Side-chain swaps in a minibinder against a TetR family regulator domain

An aspartate lies beside a cluster of nonpolar side chains on the largely helical surface of the target, a TetR family transcriptional regulator C-terminal domain-containing protein from Corynebacterium. Variants of a 63-residue, three-helix minibinder against this surface were each made from, and compared with, the best design so far, called the incumbent. All structures and all shifts in binding were computed, and none was checked by experiment.

Target sequence: MAEALLPLTEERVRESRVWLAFLHWSVNDPELAAIHHRSASELREGLRDAIAGAQRTGEVAEASDPEHEALALMSYIDGLTVEAVTTGEMYPPATVRTLLDVYLDRLFVTAPVGSGDPGDPDGSGDIR

Starting binder: MKKYKSYEDFFENEDDFADSQRSFLRDAVGSDDSDYPLDDDDVELIVGRYESLHNFLKRLFKR

In silico complex, binder last:
Amino acid sequence: MAEALLPLTEERVRESRVWLAFLHWSVNDPELAAIHHRSASELREGLRDAIAGAQRTGEVAEASDPEHEALALMSYIDGLTVEAVTTGEMYPPATVRTLLDVYLDRLFVTAPVGSGDPGDPDGSGDIR
Amino acid sequence: MKKYKSYEDFFENEDDFADSQRSFLRDAVGSDDSDYPLDDDDVELIVGRYESLHNFLKRLFKR
Repeated sequence: MAEALLPLTEERVRESRVWLAFLHWSVNDPELAAIHHRSASELREGLRDAIAGAQRTGEVAEASDPEHEALALMSYIDGLTVEAVTTGEMYPPATVRTLLDVYLDRLFVTAPVGSGDPGDPDGSGDIR
Repeated sequence: MKKYKSYEDFFENEDDFADSQRSFLRDAVGSDDSDYPLDDDDVELIVGRYESLHNFLKRLFKR
């Protein structure tokens, strides 16, 4: 899963380097900035809607904010990409893969279908 | 900004997503007035990253 996106192969690294150059130029070029903004916004909105859908299916906690989580995940993926192609010795492929997997494990609840004890009480501790 | 009705609509329109970006980028880098050293080969690499991200998100939520 992560291998298809992150710069873990020579081809992915080359794509990521060119993408970073594109971002560099987009900072001060209004035409490139609009192209990036359009594509990034479409991805973010789609991701937000997917997270909201996953909340309804129990895959993401209902307390999560889909808008916030979409921004955060997109930012994290971009940050991993930048580090992997600029400080790659600190971010070898296994580290990048682990960091993304750990992040995703916090976003997704491993909500099992039909699991759980029949007496899943809130507990009887200090809460009441 | 292009809007999709739902994430299912976004996933089913992945070809439109990539094609739209490719067209805009090719117009930009093909301009005689462009000041940046990006060309049509670079366009495919840039689009490739956005396509990979789109596909990653599709796989992440589609079971």

The first variant combined F17I with L45F, and predicted binding was far weaker. Binder F17, in helix 2, had rested against target S39, E42 and L43, while L45, in helix 3, had met target R14, E15 and V18. The variant could not be placed reliably on the target. Losing one ring may have left a gap, or adding the other may have caused crowding.

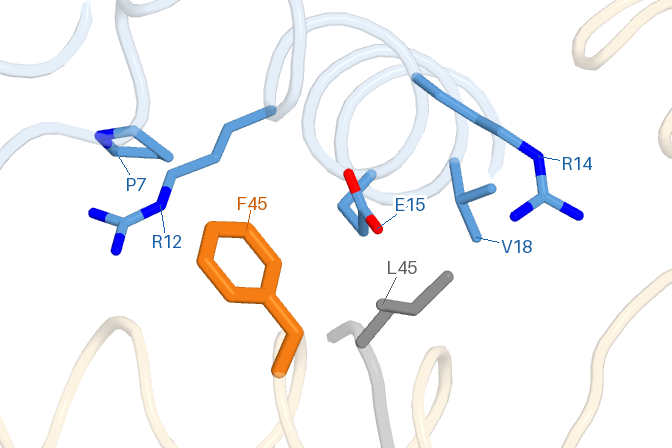
L45F near target R14, E15 and V18, with the old side chain gray, the new one orange and target residues blue. The close-ups each come from a single predicted structure, whose polar contacts are dashed; the description keeps to bonds found in a majority of the models.

K3Q with I46D was predicted to destabilize the complex severely, and no dependable binding geometry emerged. Binder K3, in the N-terminal loop, had no persistent partner, whereas I46 in helix 3 had covered target V18 and F22. Burying a carboxylate against nonpolar groups is costly, making I46D the likelier cause, although it was not tested alone.

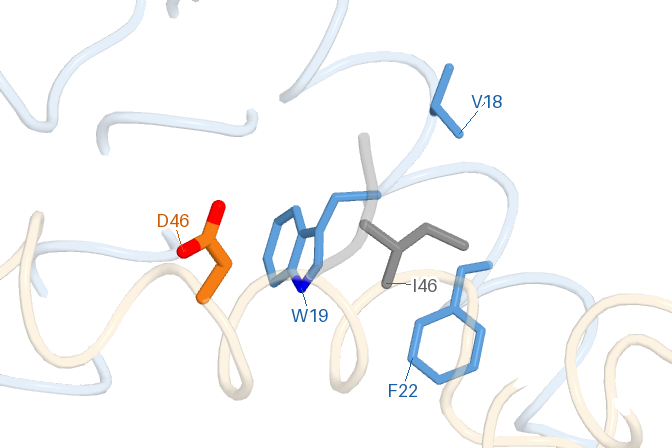
I46D, superimposed on the earlier design's pose, beside target V18, W19 and F22.

With Y7A and F24Q, predicted binding was stronger, and this variant became the incumbent. In helix 1, alanine reached target D49 and A50 just as tyrosine had, and binder F11 now met A50 too. In helix 2, Q24 kept the phenylalanine's contacts with target I35 and R38 and added a hydrogen bond to R38. An amide suits a partly nonpolar, partly charged spot, but either swap could have supplied the gain.

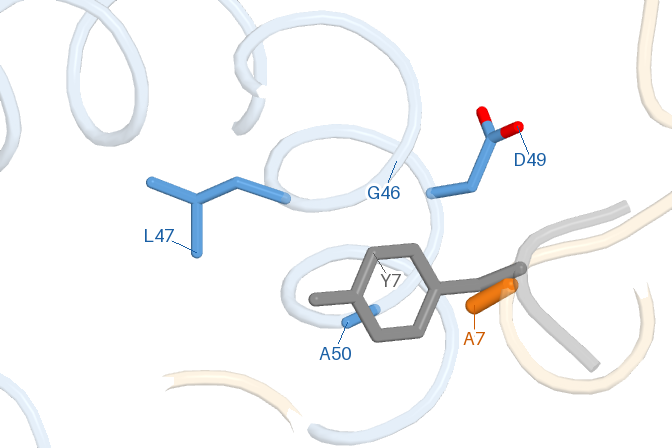
Y7A beside target G46, L47, D49 and A50.

Y36L, L53F and F56V together gave weaker predicted binding. In the loop before helix 3, binder L36 retained target W25 and L32 but lost D29. Within that helix, F53 met the same target residues as leucine had: L5, L43, M74 and I77. Binder V56 reached only target A4 and L5, giving up M1, I77 and L100. The smaller side chains plausibly left too much surface uncovered.

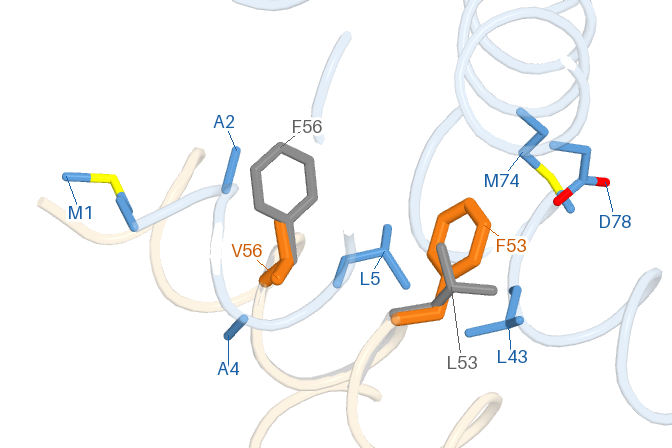
L53F and F56V among target M1, A4, L5, L43, M74 and D78.

L45V alone was predicted to destabilize the complex. The valine still touched target E15 and V18 but fell short of R14. Contacts also shifted elsewhere: binder R49 gained a hydrogen bond to the backbone of target L5, while binder Y50 lost its bond to target W19. Leucine's longer reach and greater helix propensity may both have mattered.

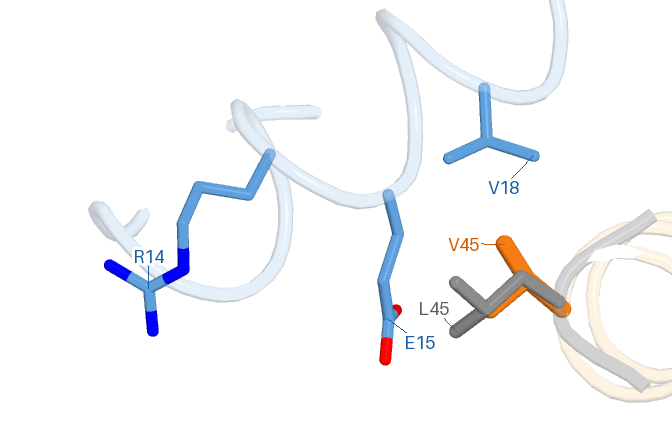
L45V facing target R14, E15 and V18.

Predicted binding was stronger with G30N and R63K, and both were carried forward. Position 30, in helix 2, had no lasting target contact before or after. The binder's terminal R63 had grazed target E59 and F108, and lysine grazed only E59. These contacts did not account for the improvement.

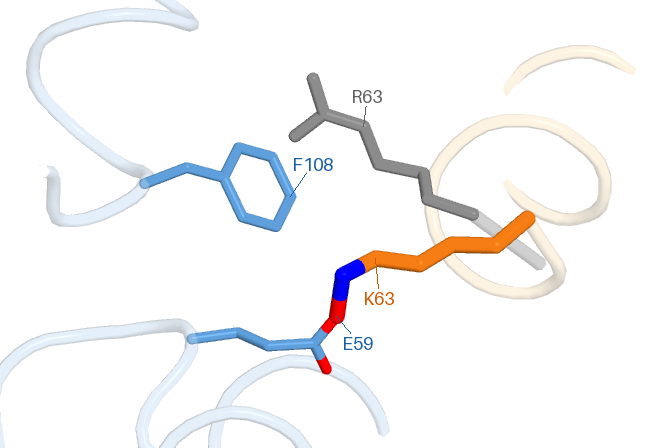
R63K near target E59 and F108.

F11Y with L25I made predicted binding much weaker. Binder F11 in helix 1 had touched target A50, but tyrosine found no stable partner. In helix 2, I25 kept target I35 and lost F22. The binder's N-terminal segment loosened too, with K2 and Y4 leaving target E42 and A7 leaving D49. An added hydroxyl and a repositioned branch apparently sufficed, between them, to disturb the nonpolar fit.

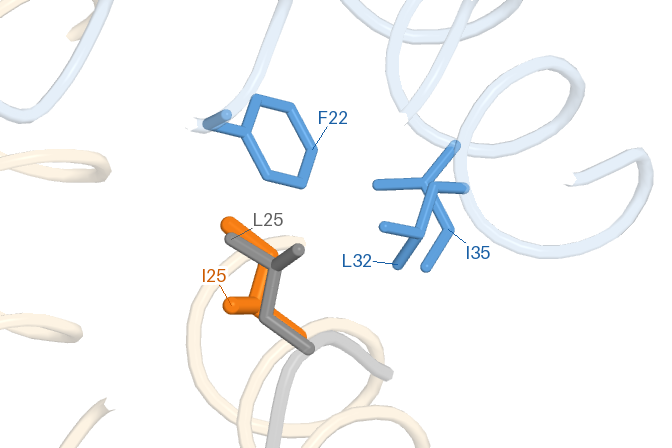
L25I beside target F22, L32 and I35.

S20D with L60M left predicted binding essentially unchanged, and the incumbent was retained. Neither serine nor aspartate at position 20, in helix 2, engaged the target consistently. Near the end of helix 3, methionine lay against target L104 and F108 as leucine had, suggesting that this patch accepted either nonpolar chain.

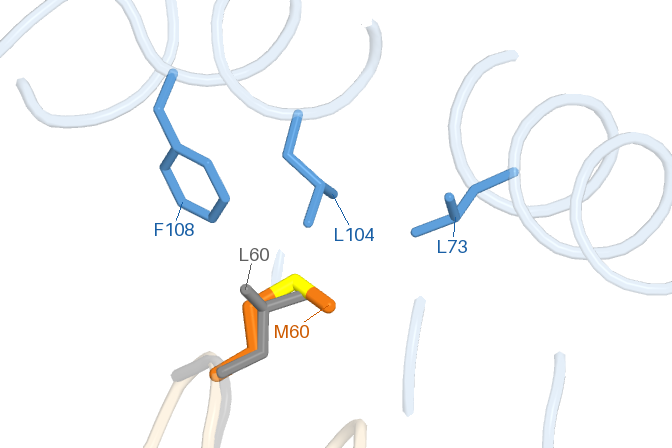
L60M near target L73, L104 and F108.

The adjacent loop swaps Y36I and P37V were predicted to destabilize the complex. Binder Y36 had spanned target W25, D29 and L32, whereas isoleucine met only L32. Valine preserved the proline's contact with target W25, but binder L38 slipped away from target F22. The loop may have needed the tyrosine's broad ring, the proline's rigidity, or both.

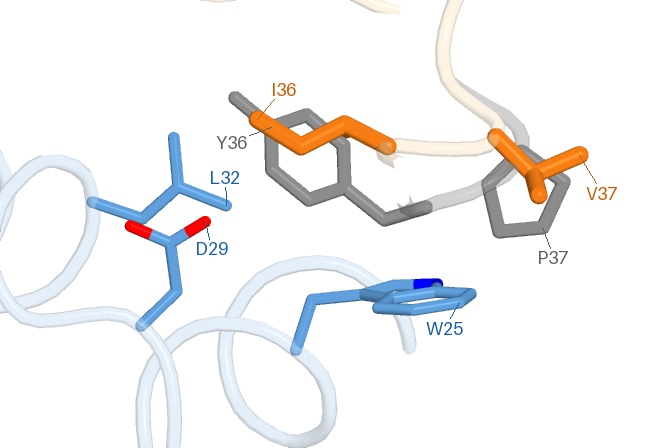
Y36I and P37V beside target W25, D29 and L32.

For Q24K with Y50I, predicted binding was weaker. Binder K24 stayed against target I35 but replaced the hydrogen bond to R38 with a close approach of positive charges. In helix 3, binder Y50 had nestled among target W19, F22, H36 and S39, hydrogen bonding to W19 and H36, while isoleucine merely brushed S39. Both repulsion and a vacated pocket could have contributed.

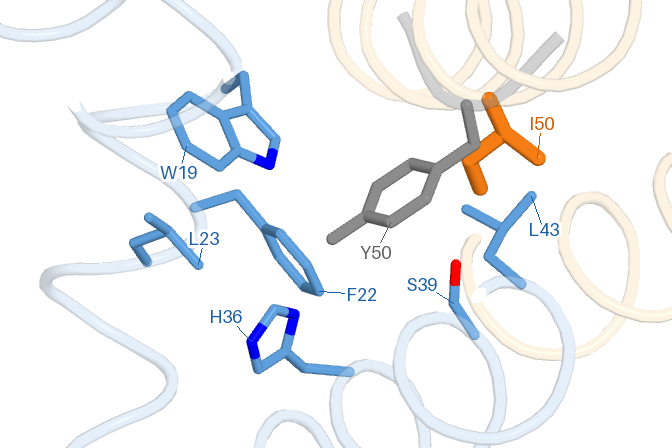
Y50I among target W19, F22, H36 and S39.

D35N had no appreciable effect on predicted binding and was not kept. The binder's loop aspartate had been close to the like charge of target D29. Asparagine removed that pairing and made only glancing contact with target W25. The repulsion was probably mild, perhaps because water screened it.

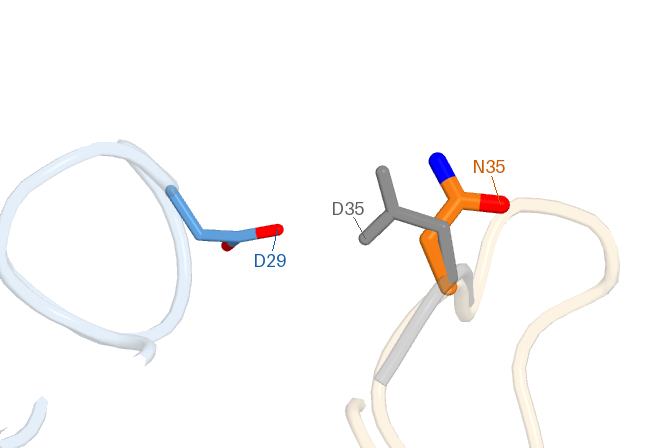
D35N near target D29.

Combining F11G and F56E was predicted to destabilize the complex. Glycine gave up the contact that binder F11 had made with target A50, and the N-terminal segment again withdrew from target E42 and D49. Binder E56 touched target A4 and L5 but, like the earlier valine, missed I77 and L100. A carboxylate seemed poorly suited to that hydrophobic patch, though glycine may also have loosened helix 1.

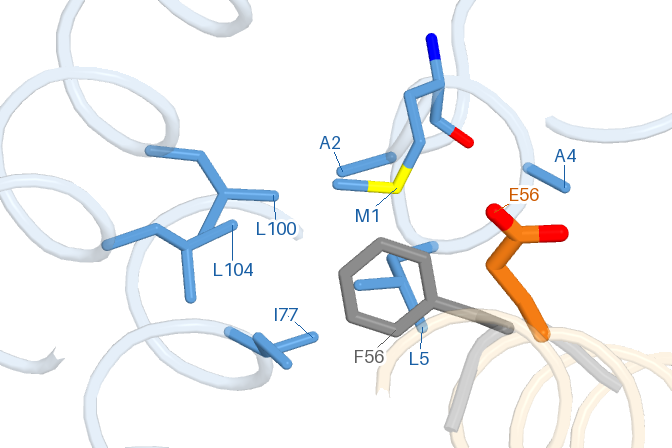
F56E among target A4, L5, I77 and L100.

With L53K alone, predicted binding stayed about the same, so the incumbent stood. The lysine's aliphatic stem kept contact with target L5 and L43, and its amino group formed a salt bridge with target D78, already the partner of binder R49. Contacts with target M74 and I77 were lost. The new ion pair may have roughly offset the missing hydrophobic contact.

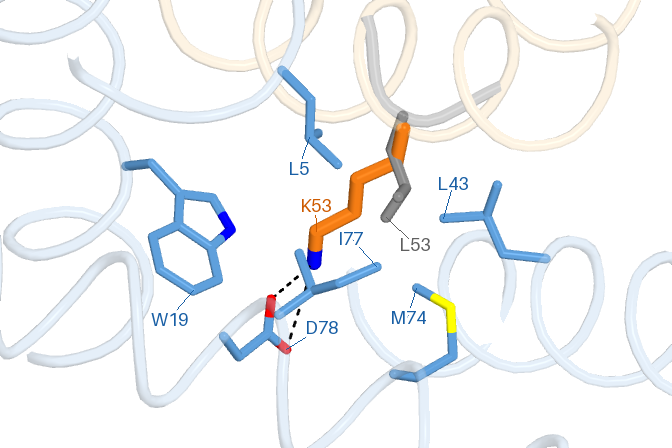
L53K among target L5, L43, M74, I77 and D78.

D15E was predicted to stabilize the complex and entered the incumbent. Neither acid at this helix 2 position held a target contact. Elsewhere, binder K2 and K3 formed salt bridges with target D49 and E42, respectively, although K2 also approached target R48 and lost its backbone hydrogen bond to E42. The benefit was presumably indirect, possibly reflecting glutamate's greater preference for helices.

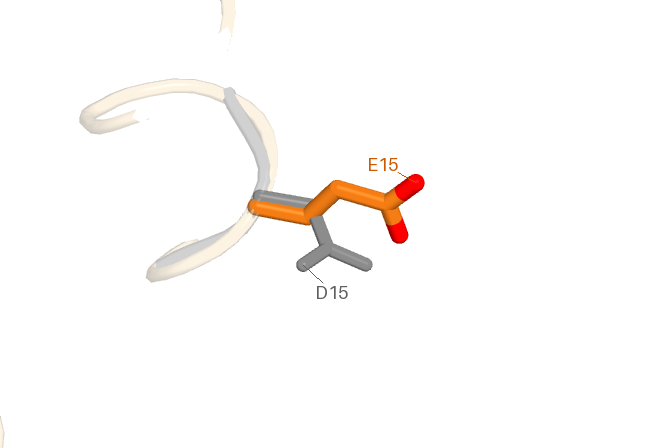
D15E, with no target residue near enough to be drawn.

A18V, Q21L and L53K together gave stronger predicted binding, and all three were kept. In helix 2, binder position 18 remained clear of the target, while L21 traded the glutamine's hydrogen bond to target S39 for light contact with I35 and S39. Binder K53 again exchanged target M74 and I77 for a salt bridge to D78, and binder L57 now reached M74. The N-terminal salt bridges disappeared as the K2 backbone bond returned. Since L53K alone had been neutral in the preceding background, the gain may have involved the helix 2 swaps or the combination.

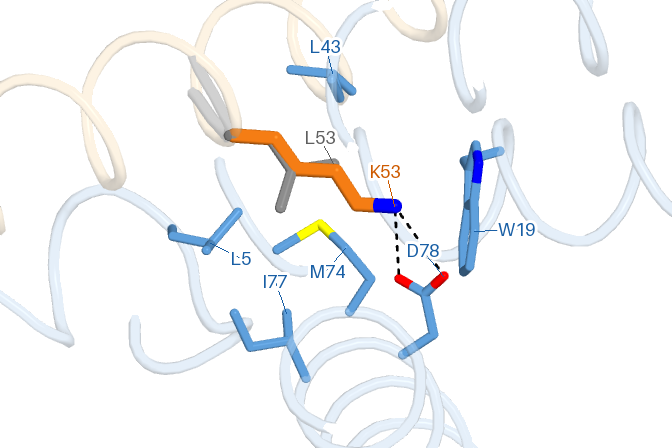
L53K beside target L5, W19, L43 and D78.

L45A with L57F weakened predicted binding, and the incumbent remained. Alanine still touched target E15 and V18, though with less bulk than leucine. Farther along helix 3, F57 added target L43, L73 and I77 to the leucine's partners, L47 and M74. Meanwhile, binder F11 lost target A50 and binder L38 lost target W25. The larger ring may have shifted the binder, but shortening L45 had already been unfavorable with valine and could have been responsible here.

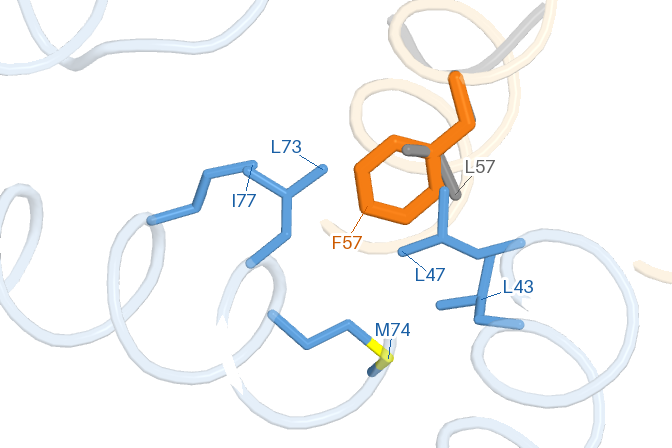
L57F among target L43, L47, L73, M74 and I77.

The best design overall was the one produced by A18V, Q21L and L53K, which also carried Y7A, F24Q, G30N, R63K and D15E. Its interface was modelled with confidence, and its predicted binding was far stronger than that of the starting binder.

Final binder: MKKYKSAEDFFENEEDFVDSLRSQLRDAVNSDDSDYPLDDDDVELIVGRYESKHNFLKRLFKK

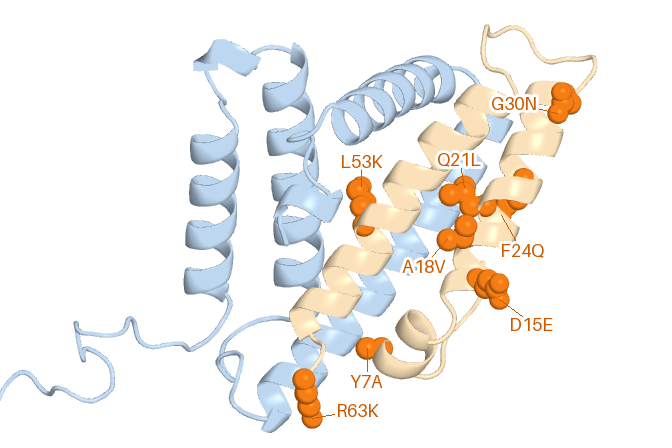
The whole final complex, with the target pale blue, the binder pale orange and side chains that differ from the start shown as orange spheres.

Taken together, the predictions favored a largely hydrophobic helix 3 with polar groups at specific sites. Binder L45 and I46 covered target V18, and Y50 offered a ring and a hydroxyl to target W19 and H36. Binder R49 paired with target D78, while position 53 accepted leucine or a lysine able to join that pairing. Binder F56, L57, L60 and F61 covered the nonpolar surface that included target L5, L47, I77, L100 and F108, with methionine apparently tolerated at 60. Outside this helix, the favored design had a small residue at 7, phenylalanines at 10, 11 and 17, a neutral hydrogen-bonding side chain at 24 facing target R38, leucine at 25 against target F22, and Y36 and P37 against target W25.

The predictions disfavored shortening L45, the only unfavorable swap tested alone. Evidence from combined swaps also argued against acids at binder positions 46 and 56, a positive charge beside target R38, extra bulk at 45 or 57, and replacing the aromatic residues at 11, 17, 36, 50 and 56 with the side chains tried here.